# Lab Notebook: An Antibody Fv Against an SMI1/KNR4 Family Protein

The target was an SMI1/KNR4 family protein from Mucilaginibacter, possibly a single domain of it. The binder was an antibody Fv, with its heavy chain written HC and its light chain LC. Every structure, and every gain, loss or tie reported here, was computed; nothing was measured at the bench.

Target sequence: MENLVGLLSKYGFEPRSQPLALAILAAIPFELPEDYLFYLKNYETFEDFIVSEYVSLWTADELLETNEGFGITENLPNVFGIGGNGGGEFIGIEFLSNGTHRIILSDLVSLEEEYFIEIGKSFSDMLIRLDNGREWFE

Starting design: VH: EVKLQQSGAELVKPGASVKLSCTASGFFFTRLYDHWVKQRPGQGLEWIGRISLGDGETKYDPKFQGKATITVDMYSNIAYLRLTSLTSEDTAVYYCGRSWYNGAIFLWGAGTTVTVSS VL: DIELTQSPSSVPVTLGESVSISCRSSTSALNKKGVNKLYWFLQRPGQSPQLLIYYASKRKSGVSDRFSGSGSGTDFTLRISRVEAGDFGVYYCLQSNENSDTFGSGTKLEIK

Predicted starting complex, target first:
């Protein structure tokens, strides 16, 4: 939590000017990880480079609509998309059968598990990897 | 798989108008542009313009002002390109494409051939 | 008023060789956040364009590491190492800003 706040501040994430409406959170069909939920509740959307990778996080009130619109909801029922990289890939939270999760990057067009690349063990870990200069495609 | 489906080939006379369509299968977006791109036989790509799928705002290359009109039906998620006062210079393949507001065109249609023949 | 000039306009290449393609702009591609809004596409014969490189240097998912983009501002290069049969076609750069997109003139890569 303290490390997350430091990273968000370092890269210029803007705190929310208005509280996130509870109805938006209640509509999300996943139990969101605590660090991503903390970001979502307290910060506005973000779109910029973090060192060498472009990160475009989707707004809270558009998360469900966007997941449905890209077909993520229908084709990847254990994945919740949260952003993109400005190209043809999306950033998502993959909920695993053992009750854990990870952060993935995957092709937005094909929507198949074979394209999944792990980019973090958590939202915070993803930001730490980026802060250390790690790229999506090594 | 997400695809852009473009309307079929058009054979039209000079002076006529034509309306081409681009349908995204299985998605709806508020933060995407729909782009239109012209390619004359044996020549390069020319950007015509774009429309925001979120609010309908358009931008055009000055060369296509008055020639092209881009619209979207946000309920059906279909984008359209209308070309007016057709001449032989308008004979081309017309592609639609989708991009993020701040990103690359990452998805392309197969193109619609328009042939203007007297 | 962006003018994008690509060079060469055509280059014959033997399989396995490396080639560089230049894209030069009349106007800086850097936006206010320091991001180069410059992209590279390949159009194979009879096909739609496909994205290779975004933000001047980032490869799209599935694009071979034989492709690399470099440059900033007004001068950009696409390098293709160890050219393969699937690499032949026409390469386009595209620059975007708030009001418009502009394609480069194209570079045709053909079998020597």
């Amino acid at each position: 939590m303290e490390n997350l706040v430091g990273l968000l501040s370092k890269y210029g994430f803007e705190p929310r000017s208005q509280p996130l409406a509870l109805a938006i959170l209640a509509a999300i069909p996943f139990e969101l990880p605590e660090d991503y939920l903390f970001y979502l509740k307290n910060y506005e959307t973000f779109e910029d480079f973090i060192v060498s990778e472009y990160v475009s996080l989707w707004t809270a009130d558009e998360l469900l609509e966007t997941n449905e619109g890209f077909g993520i909801t229908e084709n990847l029922p254990n994945v919740f998309g949260i952003g993109g990289n400005g190209g043809g890939e999306f950033i998502g939270i993959e909920f695993l059968s053992n009750g854990t999760h990870r952060i993935i990057l995957s092709d937005l067009v094909s929507l198949e598990e074979e394209y999944f690349i792990e980019i973090g063990k958590s939202f915070s870990d993803m930001l730490i990897r980026l802060d250390n200069g790690r790229e999506w495609f090594e | 798989e997400v695809k852009l489906q473009q309307s079929g080939a058009e054979l039209v006379k000079p002076g006529a108008s034509v309306k081409l369509s681009c349908t995204a299968s299985g998605f709806f977006f508020t933060r995407l542009y729909d782009h239109w791109v012209k390619q004359r036989p044996g020549q390069g790509l020319e950007w015509i313009g774009r429309i925001s799928l979120g609010d309908g705002e358009t931008k055009y290359d000055p060369k296509f002002q008055g020639k092209a009109t881009i619209t979207v039906d946000m309920y059906s998620n279909i984008a359209y390109l209308r070309l007016t006062s057709l001449t032989s210079e308008d004979t081309a393949v017309y592609y639609c494409g989708r991009s993020w507001y701040n990103g690359a065109i990452f998805l392309w249609g197969a193109g619609t051939t328009v042939t203007v023949s007297s | 008023d962006i003018e994008l000039t690509q060079s060469p306009s055509s280059v014959p290449v033997t399989l396995g060789e490396s080639v560089s393609i230049s894209c030069r702009s009349s106007t800086s591609a850097l936006n206010k956040k320091g991001v180069n809004k410059l992209y590279w596409f390949l159009q194979r014969p009879g096909q739609s364009p496909q994205l290779l490189i975004y933000y001047a240097s980032k490869r799209k998912s599935g694009v071979s590491d034989r492709f690399s983009g470099s440059g900033s501002g007004t001068d950009f290069t696409l390098r293709i190492s160890r050219v393969e049969a699937g690499d032949f076609g026409v390469y386009y750069c595209l620059q975007s800003n708030e009001n418009s997109d502009t394609f480069g003139s194209g570079t045709k890569l053909e079998i020597k």

Residues were numbered sequentially along each chain, not by an antibody numbering scheme.

In the starting model, the first heavy-chain loop (CDR-H1) lay along a target helix. HC Arg31 paired with target Glu62, and HC Phe27 packed on Gly69 and Phe70. The third heavy-chain loop (CDR-H3) reached the target's glycine loop, Gly86 to Gly88, and the neighboring Leu108. The light chain covered the other side: LC Lys33 met Glu47 and Asp48, LC Tyr55 packed on Phe49 and Tyr54, and LC Lys58 paired with Glu53. Much of this surface was acidic, with greasy and glycine-rich patches between the charges.

Each round tested one or two mutations on the parent sequence, meaning the best design so far. Mutations were carried forward only when the new design was predicted to be better.

## Round 1: HC F28T

HC Phe28, in CDR-H1, packed on target Glu65. The mutation F28T replaced its large aromatic ring with a small polar side chain. Predicted binding was essentially unchanged, and the parent sequence stayed as it was. In the model, the backbone of HC Thr28 hydrogen-bonded with the backbone of target Gly69, while nearby HC Thr30 lost its hydrogen bond to Glu62. These gains and losses may roughly have offset each other.

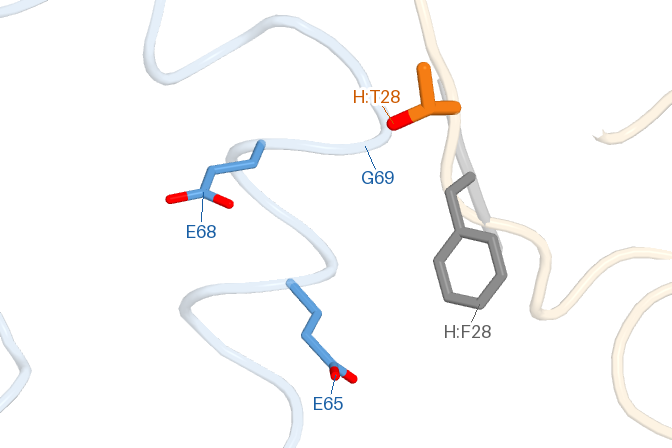
Close-up of HC F28T, with the old side chain in gray, the new one in orange and target residues Glu65, Glu68 and Gly69 in blue. Each close-up shows one of several predicted models, with close polar atoms joined by dashes; the description keeps to bonds found in a majority of the models.

## Round 2: LC K58Y

LC Lys58, in CDR-L2, formed a salt bridge with target Glu53, packed on it, and hydrogen-bonded to the backbone of Ser52. K58Y exchanged the positive charge for an aromatic ring. The mutation was predicted to impair binding, so Lys58 was kept. LC Tyr58 still reached the Ser52 backbone and packed on Phe49, Ser52 and Glu53, but it could not replace the salt bridge. Losing that charge pairing is the likely reason.

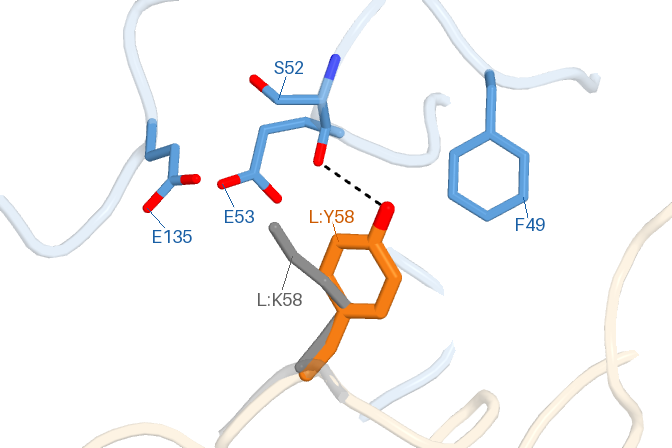
Close-up of LC K58Y beside target residues Phe49, Ser52, Glu53 and Glu135.

## Round 3: HC D34V

HC Asp34 sat in CDR-H1 without a steady contact to the target. D34V removed its negative charge and put a greasy side chain there. In silico, the variant performed about the same as the parent sequence, which was retained. HC Val34 made no steady target contact either. The salt bridge between LC Lys33 and target Asp48 was absent from this model, yet the prediction barely moved. A position that does not touch the target may simply have little direct influence.

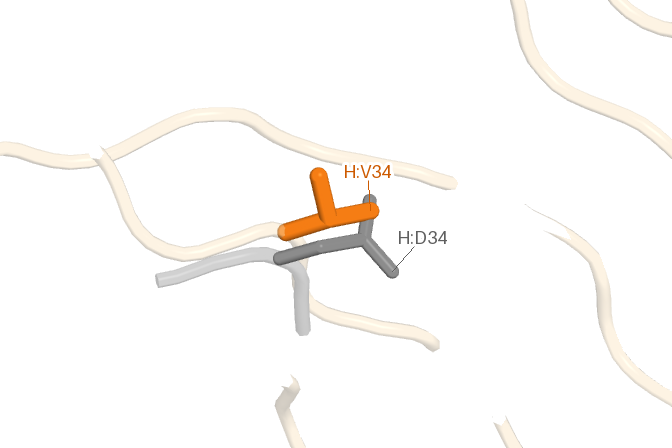
Close-up of HC D34V, where no target residue is close enough to be drawn.

## Round 4: HC A104R

HC Ala104, in CDR-H3, shared a backbone-to-backbone hydrogen bond with target Gly86. A104R put a long, positively charged side chain at this tight contact. The variant underperformed by a wide margin in silico, and Ala104 stayed. The model could not place HC Arg104 reliably, so its contacts cannot be read in detail. The likeliest problem was size: arginine is far bulkier than alanine.

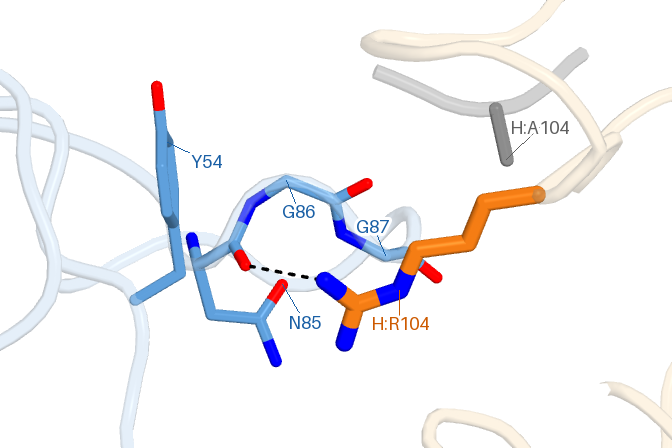
Close-up of HC A104R near target residues Tyr54, Asn85, Gly86 and Gly87.

## Round 5: LC Y54E

LC Tyr54, a framework residue beside CDR-L2, hydrogen-bonded to target Asn85 and packed across Asn85, Gly86 and Gly87. Y54E replaced the ring with a shorter, negatively charged side chain. Predicted binding fell sharply, and the parent sequence was unchanged. LC Glu54 hydrogen-bonded to the backbone of Gly87 but lay close to target Glu89, another negative charge. The backbone bond between HC Ala104 and Gly86 also disappeared. Lost aromatic packing together with charge repulsion probably explains the fall.

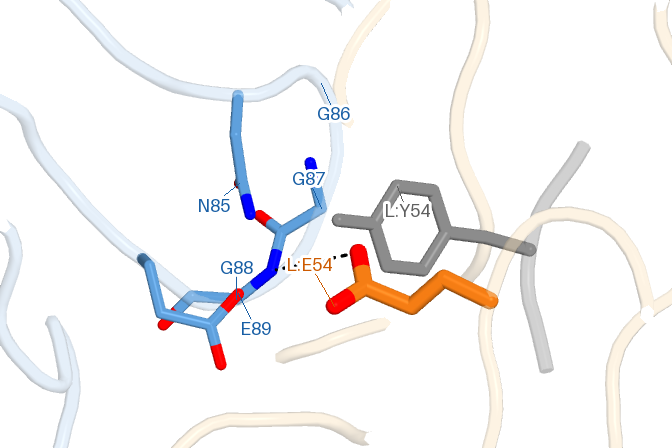
Close-up of LC Y54E with target residues Asn85, Gly86, Gly87, Gly88 and Glu89.

## Round 6: LC K33Y + Y55W

Two light-chain residues changed together. LC Lys33, in CDR-L1, hydrogen-bonded to the backbone of target Glu47 and formed a salt bridge with Asp48. LC Tyr55, in CDR-L2, packed on Phe49, Tyr54 and Gly86. K33Y removed a positive charge, while Y55W enlarged an aromatic side chain. The pair was predicted to impair binding severely, and neither mutation was kept. Neither new side chain could be placed with confidence. Loss of the lysine's charge may have contributed, but this round could not separate the two effects.

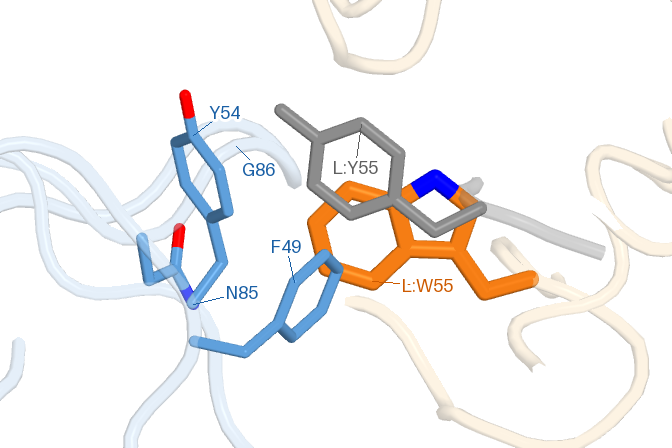
Close-up of LC Y55W with target residues Phe49, Tyr54, Asn85 and Gly86.

## Round 7: LC Y55G

LC Tyr55 was still in the parent sequence, packed on target Phe49, Tyr54 and Gly86. Y55G, made alone, stripped away the whole side chain. The result was a large predicted loss of binding, and Tyr55 remained. LC Gly55 made no steady contact with the target. HC Thr30 also lost its hydrogen bond to Glu62, and HC Phe106 its packing on Leu108. The simplest inference is that glycine left the aromatic patch around Phe49 and Tyr54 uncovered.

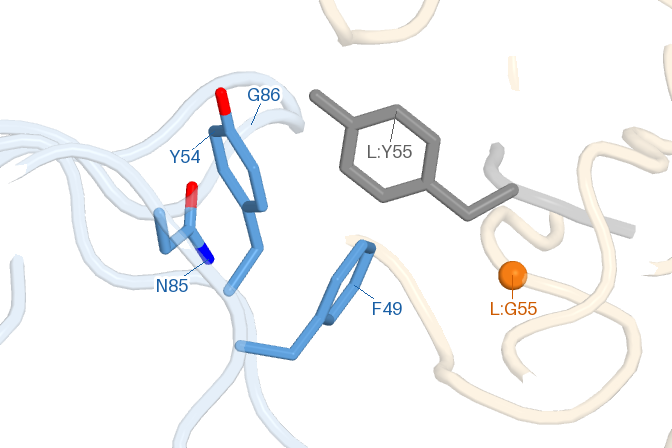
Close-up of LC Y55G facing target residues Phe49, Tyr54, Asn85 and Gly86.

## Round 8: HC T30S

HC Thr30, in CDR-H1, hydrogen-bonded to target Glu62. T30S trimmed a methyl group but kept the hydroxyl. The variant matched the parent sequence in silico, which therefore stayed in place. HC Ser30 made the same hydrogen bond to Glu62, and neighboring HC Phe29 now packed on Thr66. Because the polar group was preserved, so little change is understandable.

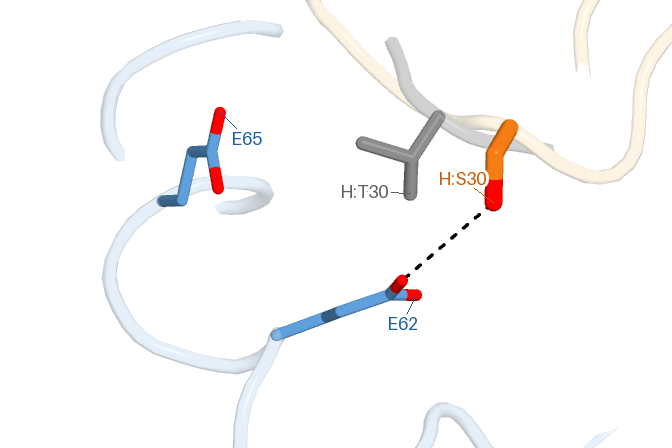
Close-up of HC T30S with target residues Glu62 and Glu65.

## Round 9: HC F27L

HC Phe27, at the start of CDR-H1, packed on target Gly69 and Phe70 and shared a backbone hydrogen bond with Gly69. F27L swapped the ring for a smaller, still greasy side chain. No meaningful change in binding was predicted, and Phe27 was retained. HC Leu27 kept its packing on Phe70 but lost both contacts with Gly69. Retained hydrophobic contact may have been enough here.

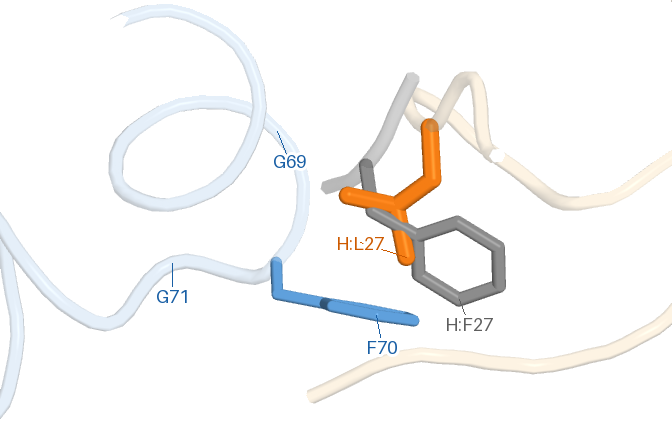
Close-up of HC F27L with target residues Gly69, Phe70 and Gly71.

## Round 10: HC L107P

HC Leu107, late in CDR-H3, made only marginal contact with target Val109. L107P introduced proline, whose ring restricts the backbone. The variant did far worse than the parent sequence in silico, so Leu107 stayed. HC Pro107 had no steady target contact, and neighboring HC Phe106 shifted its packing from Leu108 to Val109. So slight a lost contact does not explain so large a drop; a disturbed loop shape is a plausible cause.

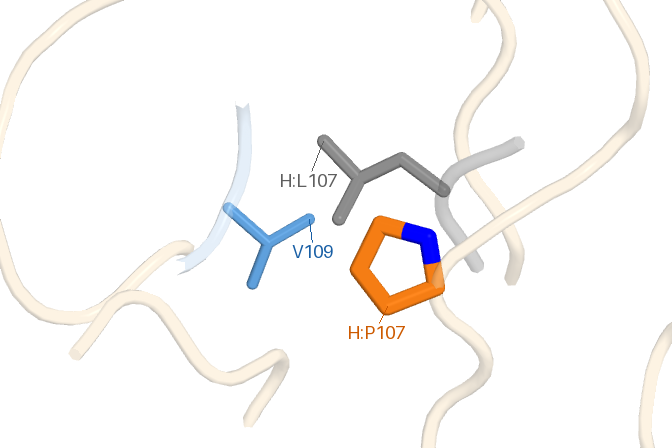
Close-up of HC L107P near target residue Val109.

## Round 11: HC W100I

HC Trp100, in CDR-H3, packed on target Trp58, Phe70, Gly86 and Leu108, and hydrogen-bonded to the backbone of Gly87. W100I replaced this broad aromatic side chain with a smaller aliphatic one. The variant outperformed the parent sequence in silico, and Ile100 was carried forward. HC Ile100 only grazed Phe70 and Leu108. Elsewhere, HC Phe29 packed on Thr66, HC Phe106 on Val109 and LC Val35 on Tyr54. The contacts do not clearly explain the gain, since tryptophan had made more of them.

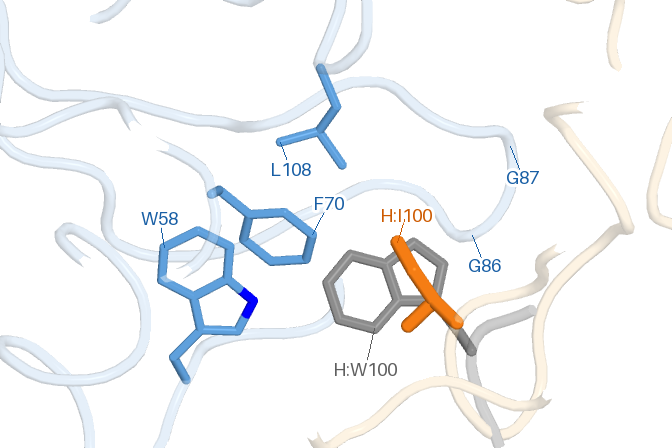
Close-up of HC W100I with target residues Trp58, Phe70, Gly86, Gly87 and Leu108.

## Round 12: HC R31N + N102D

With Ile100 in place, two heavy-chain residues changed together. HC Arg31, in CDR-H1, packed on target Glu62 and formed a salt bridge with it. HC Asn102, in CDR-H3, lightly touched Glu47. R31N removed a positive charge, and N102D added a negative one. Together they were predicted to impair binding, and both were dropped. HC Asn31 made only a faint contact with Glu62, while HC Asp102 sat near the like-charged Glu47. Poorer charge matching with an acidic surface is the likely theme, though the two shares cannot be separated.

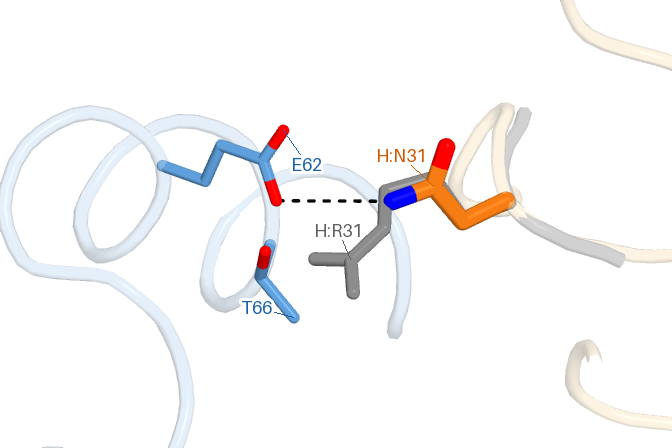
Close-up of HC R31N with target residues Glu62 and Thr66.

## Round 13: HC F29I + LC K60R

HC Phe29, in CDR-H1, packed on target Thr66, Gly69 and Phe70. LC Lys60, in CDR-L2, formed salt bridges with Glu89 and Asp107, packed on Gly87 and hydrogen-bonded to its backbone. F29I removed an aromatic ring; K60R kept the positive charge on a larger side chain. The combination underperformed in silico, leaving the parent sequence as it was. HC Ile29 packed only on Phe70, and LC Arg60 kept only the Asp107 salt bridge. Reduced contact at both sites may have mattered, but neither mutation can be singled out.

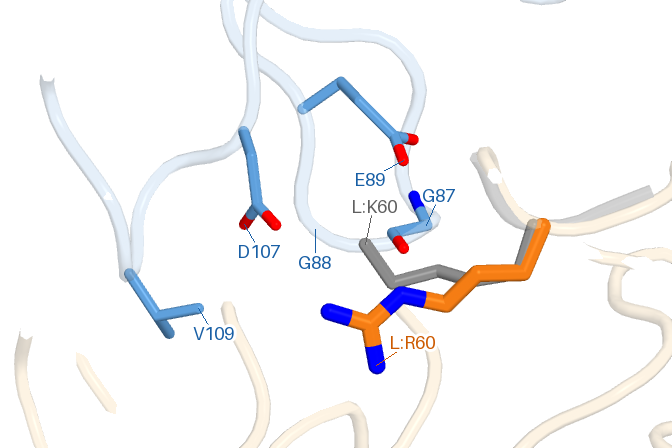
Close-up of LC K60R with target residues Gly87, Gly88, Glu89, Asp107 and Val109.

## Round 14: HC R31H + LC Y55F

HC Arg31 again started from its packing and salt bridge with target Glu62, and LC Tyr55 from its packing on Phe49, Tyr54 and Gly86. R31H brought in a smaller, aromatic side chain, while Y55F removed only a hydroxyl. This pair was predicted to improve binding, and both mutations joined the parent sequence. HC His31 still packed on Glu62, without the salt bridge, and LC Phe55 kept all three of tyrosine's packing partners. Retaining the aromatic ring probably made Y55F tolerable, but the source of the gain remains unresolved.

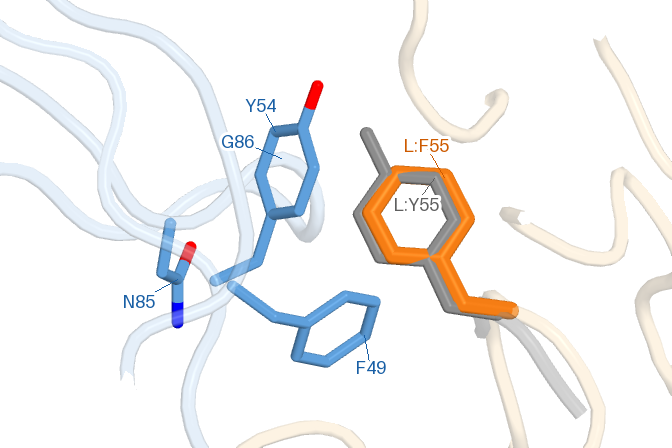
Close-up of LC Y55F with target residues Phe49, Tyr54, Asn85 and Gly86.

## Round 15: LC S61G

LC Ser61, in CDR-L2, hydrogen-bonded to target Glu89 and packed on Glu89 and Phe137. S61G removed its side chain altogether. The mutation was predicted to improve binding, and Gly61 was carried forward. The backbone of LC Gly61 hydrogen-bonded to Glu89, but the packing was gone. That remaining bond shows how contact with Glu89 could persist; it does not explain why glycine did better.

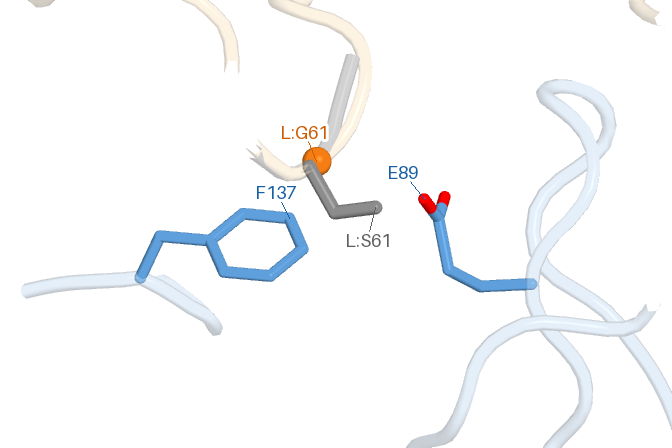
Close-up of LC S61G with target residues Glu89 and Phe137.

## Round 16: HC F106L

HC Phe106, in CDR-H3, packed on target Gly88, Leu108 and Val109. F106L kept a greasy side chain but gave up the aromatic ring. Predicted binding dropped steeply, and Phe106 was retained. HC Leu106 packed on Gly87 and Gly88, no longer on Leu108 or Val109, and the backbone bond between HC Ala104 and Gly86 was lost. Leucine probably covered too little of this hydrophobic patch.

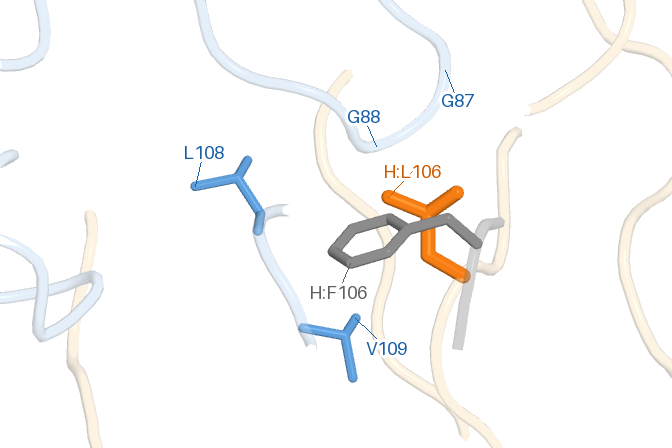
Close-up of HC F106L with target residues Gly87, Gly88, Leu108 and Val109.

## The final design

The best design was the parent sequence left after round 15, carrying HC W100I + R31H and LC Y55F + S61G. It was predicted to bind far better than the starting design, with a confidently modelled interface.

Final design: VH: EVKLQQSGAELVKPGASVKLSCTASGFFFTHLYDHWVKQRPGQGLEWIGRISLGDGETKYDPKFQGKATITVDMYSNIAYLRLTSLTSEDTAVYYCGRSIYNGAIFLWGAGTTVTVSS VL: DIELTQSPSSVPVTLGESVSISCRSSTSALNKKGVNKLYWFLQRPGQSPQLLIYFASKRKGGVSDRFSGSGSGTDFTLRISRVEAGDFGVYYCLQSNENSDTFGSGTKLEIK

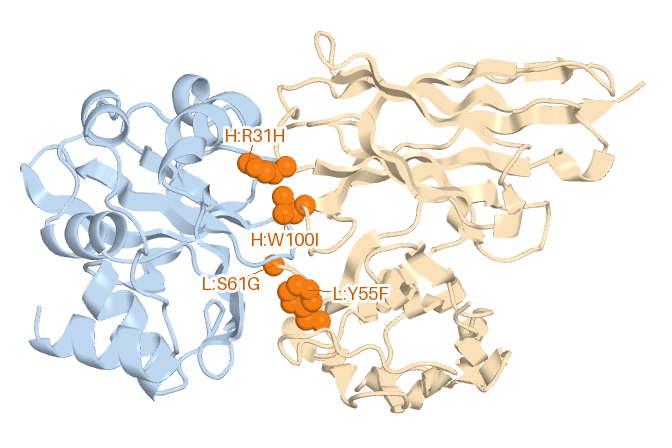
The whole final complex, with the target in pale blue, the binder in pale orange and the side chains that differ from the start as orange spheres.

## What this target wants from a binder

The predictions favored an aromatic, greasy core bordered by positive charge. HC Phe106 anchored the patch formed by Gly88, Leu108 and Val109, and even leucine was a poor substitute. LC position 55 needed a ring against Phe49 and Tyr54: tyrosine and phenylalanine both served, while glycine failed badly in the predictions. Tryptophan there was tested only alongside K33Y, so its own effect is unknown. LC Tyr54 suited Asn85 and the glycine loop, where glutamate did not.

Around this core, the acidic surface favored lysine at LC position 58, facing Glu53. LC Lys60, near Glu89 and Asp107, and LC Lys33, near Glu47, made fitting contacts, but their replacements were tested only in pairs. HC position 31 accepted histidine beside Glu62 in a favorable pair; asparagine appeared only in an unfavorable one.

More side chain was not always better. Isoleucine was favored over tryptophan at HC position 100, and glycine over serine at LC position 61, for reasons the contacts leave open. HC positions 27, 28, 30 and 34 tolerated the single changes tried, all tested in the starting design.

The predictions advise against arginine at HC position 104, proline at HC position 107 and negative charge at LC position 54. Added negative charge at HC position 102 also looks unwise, though it was tested only together with R31N.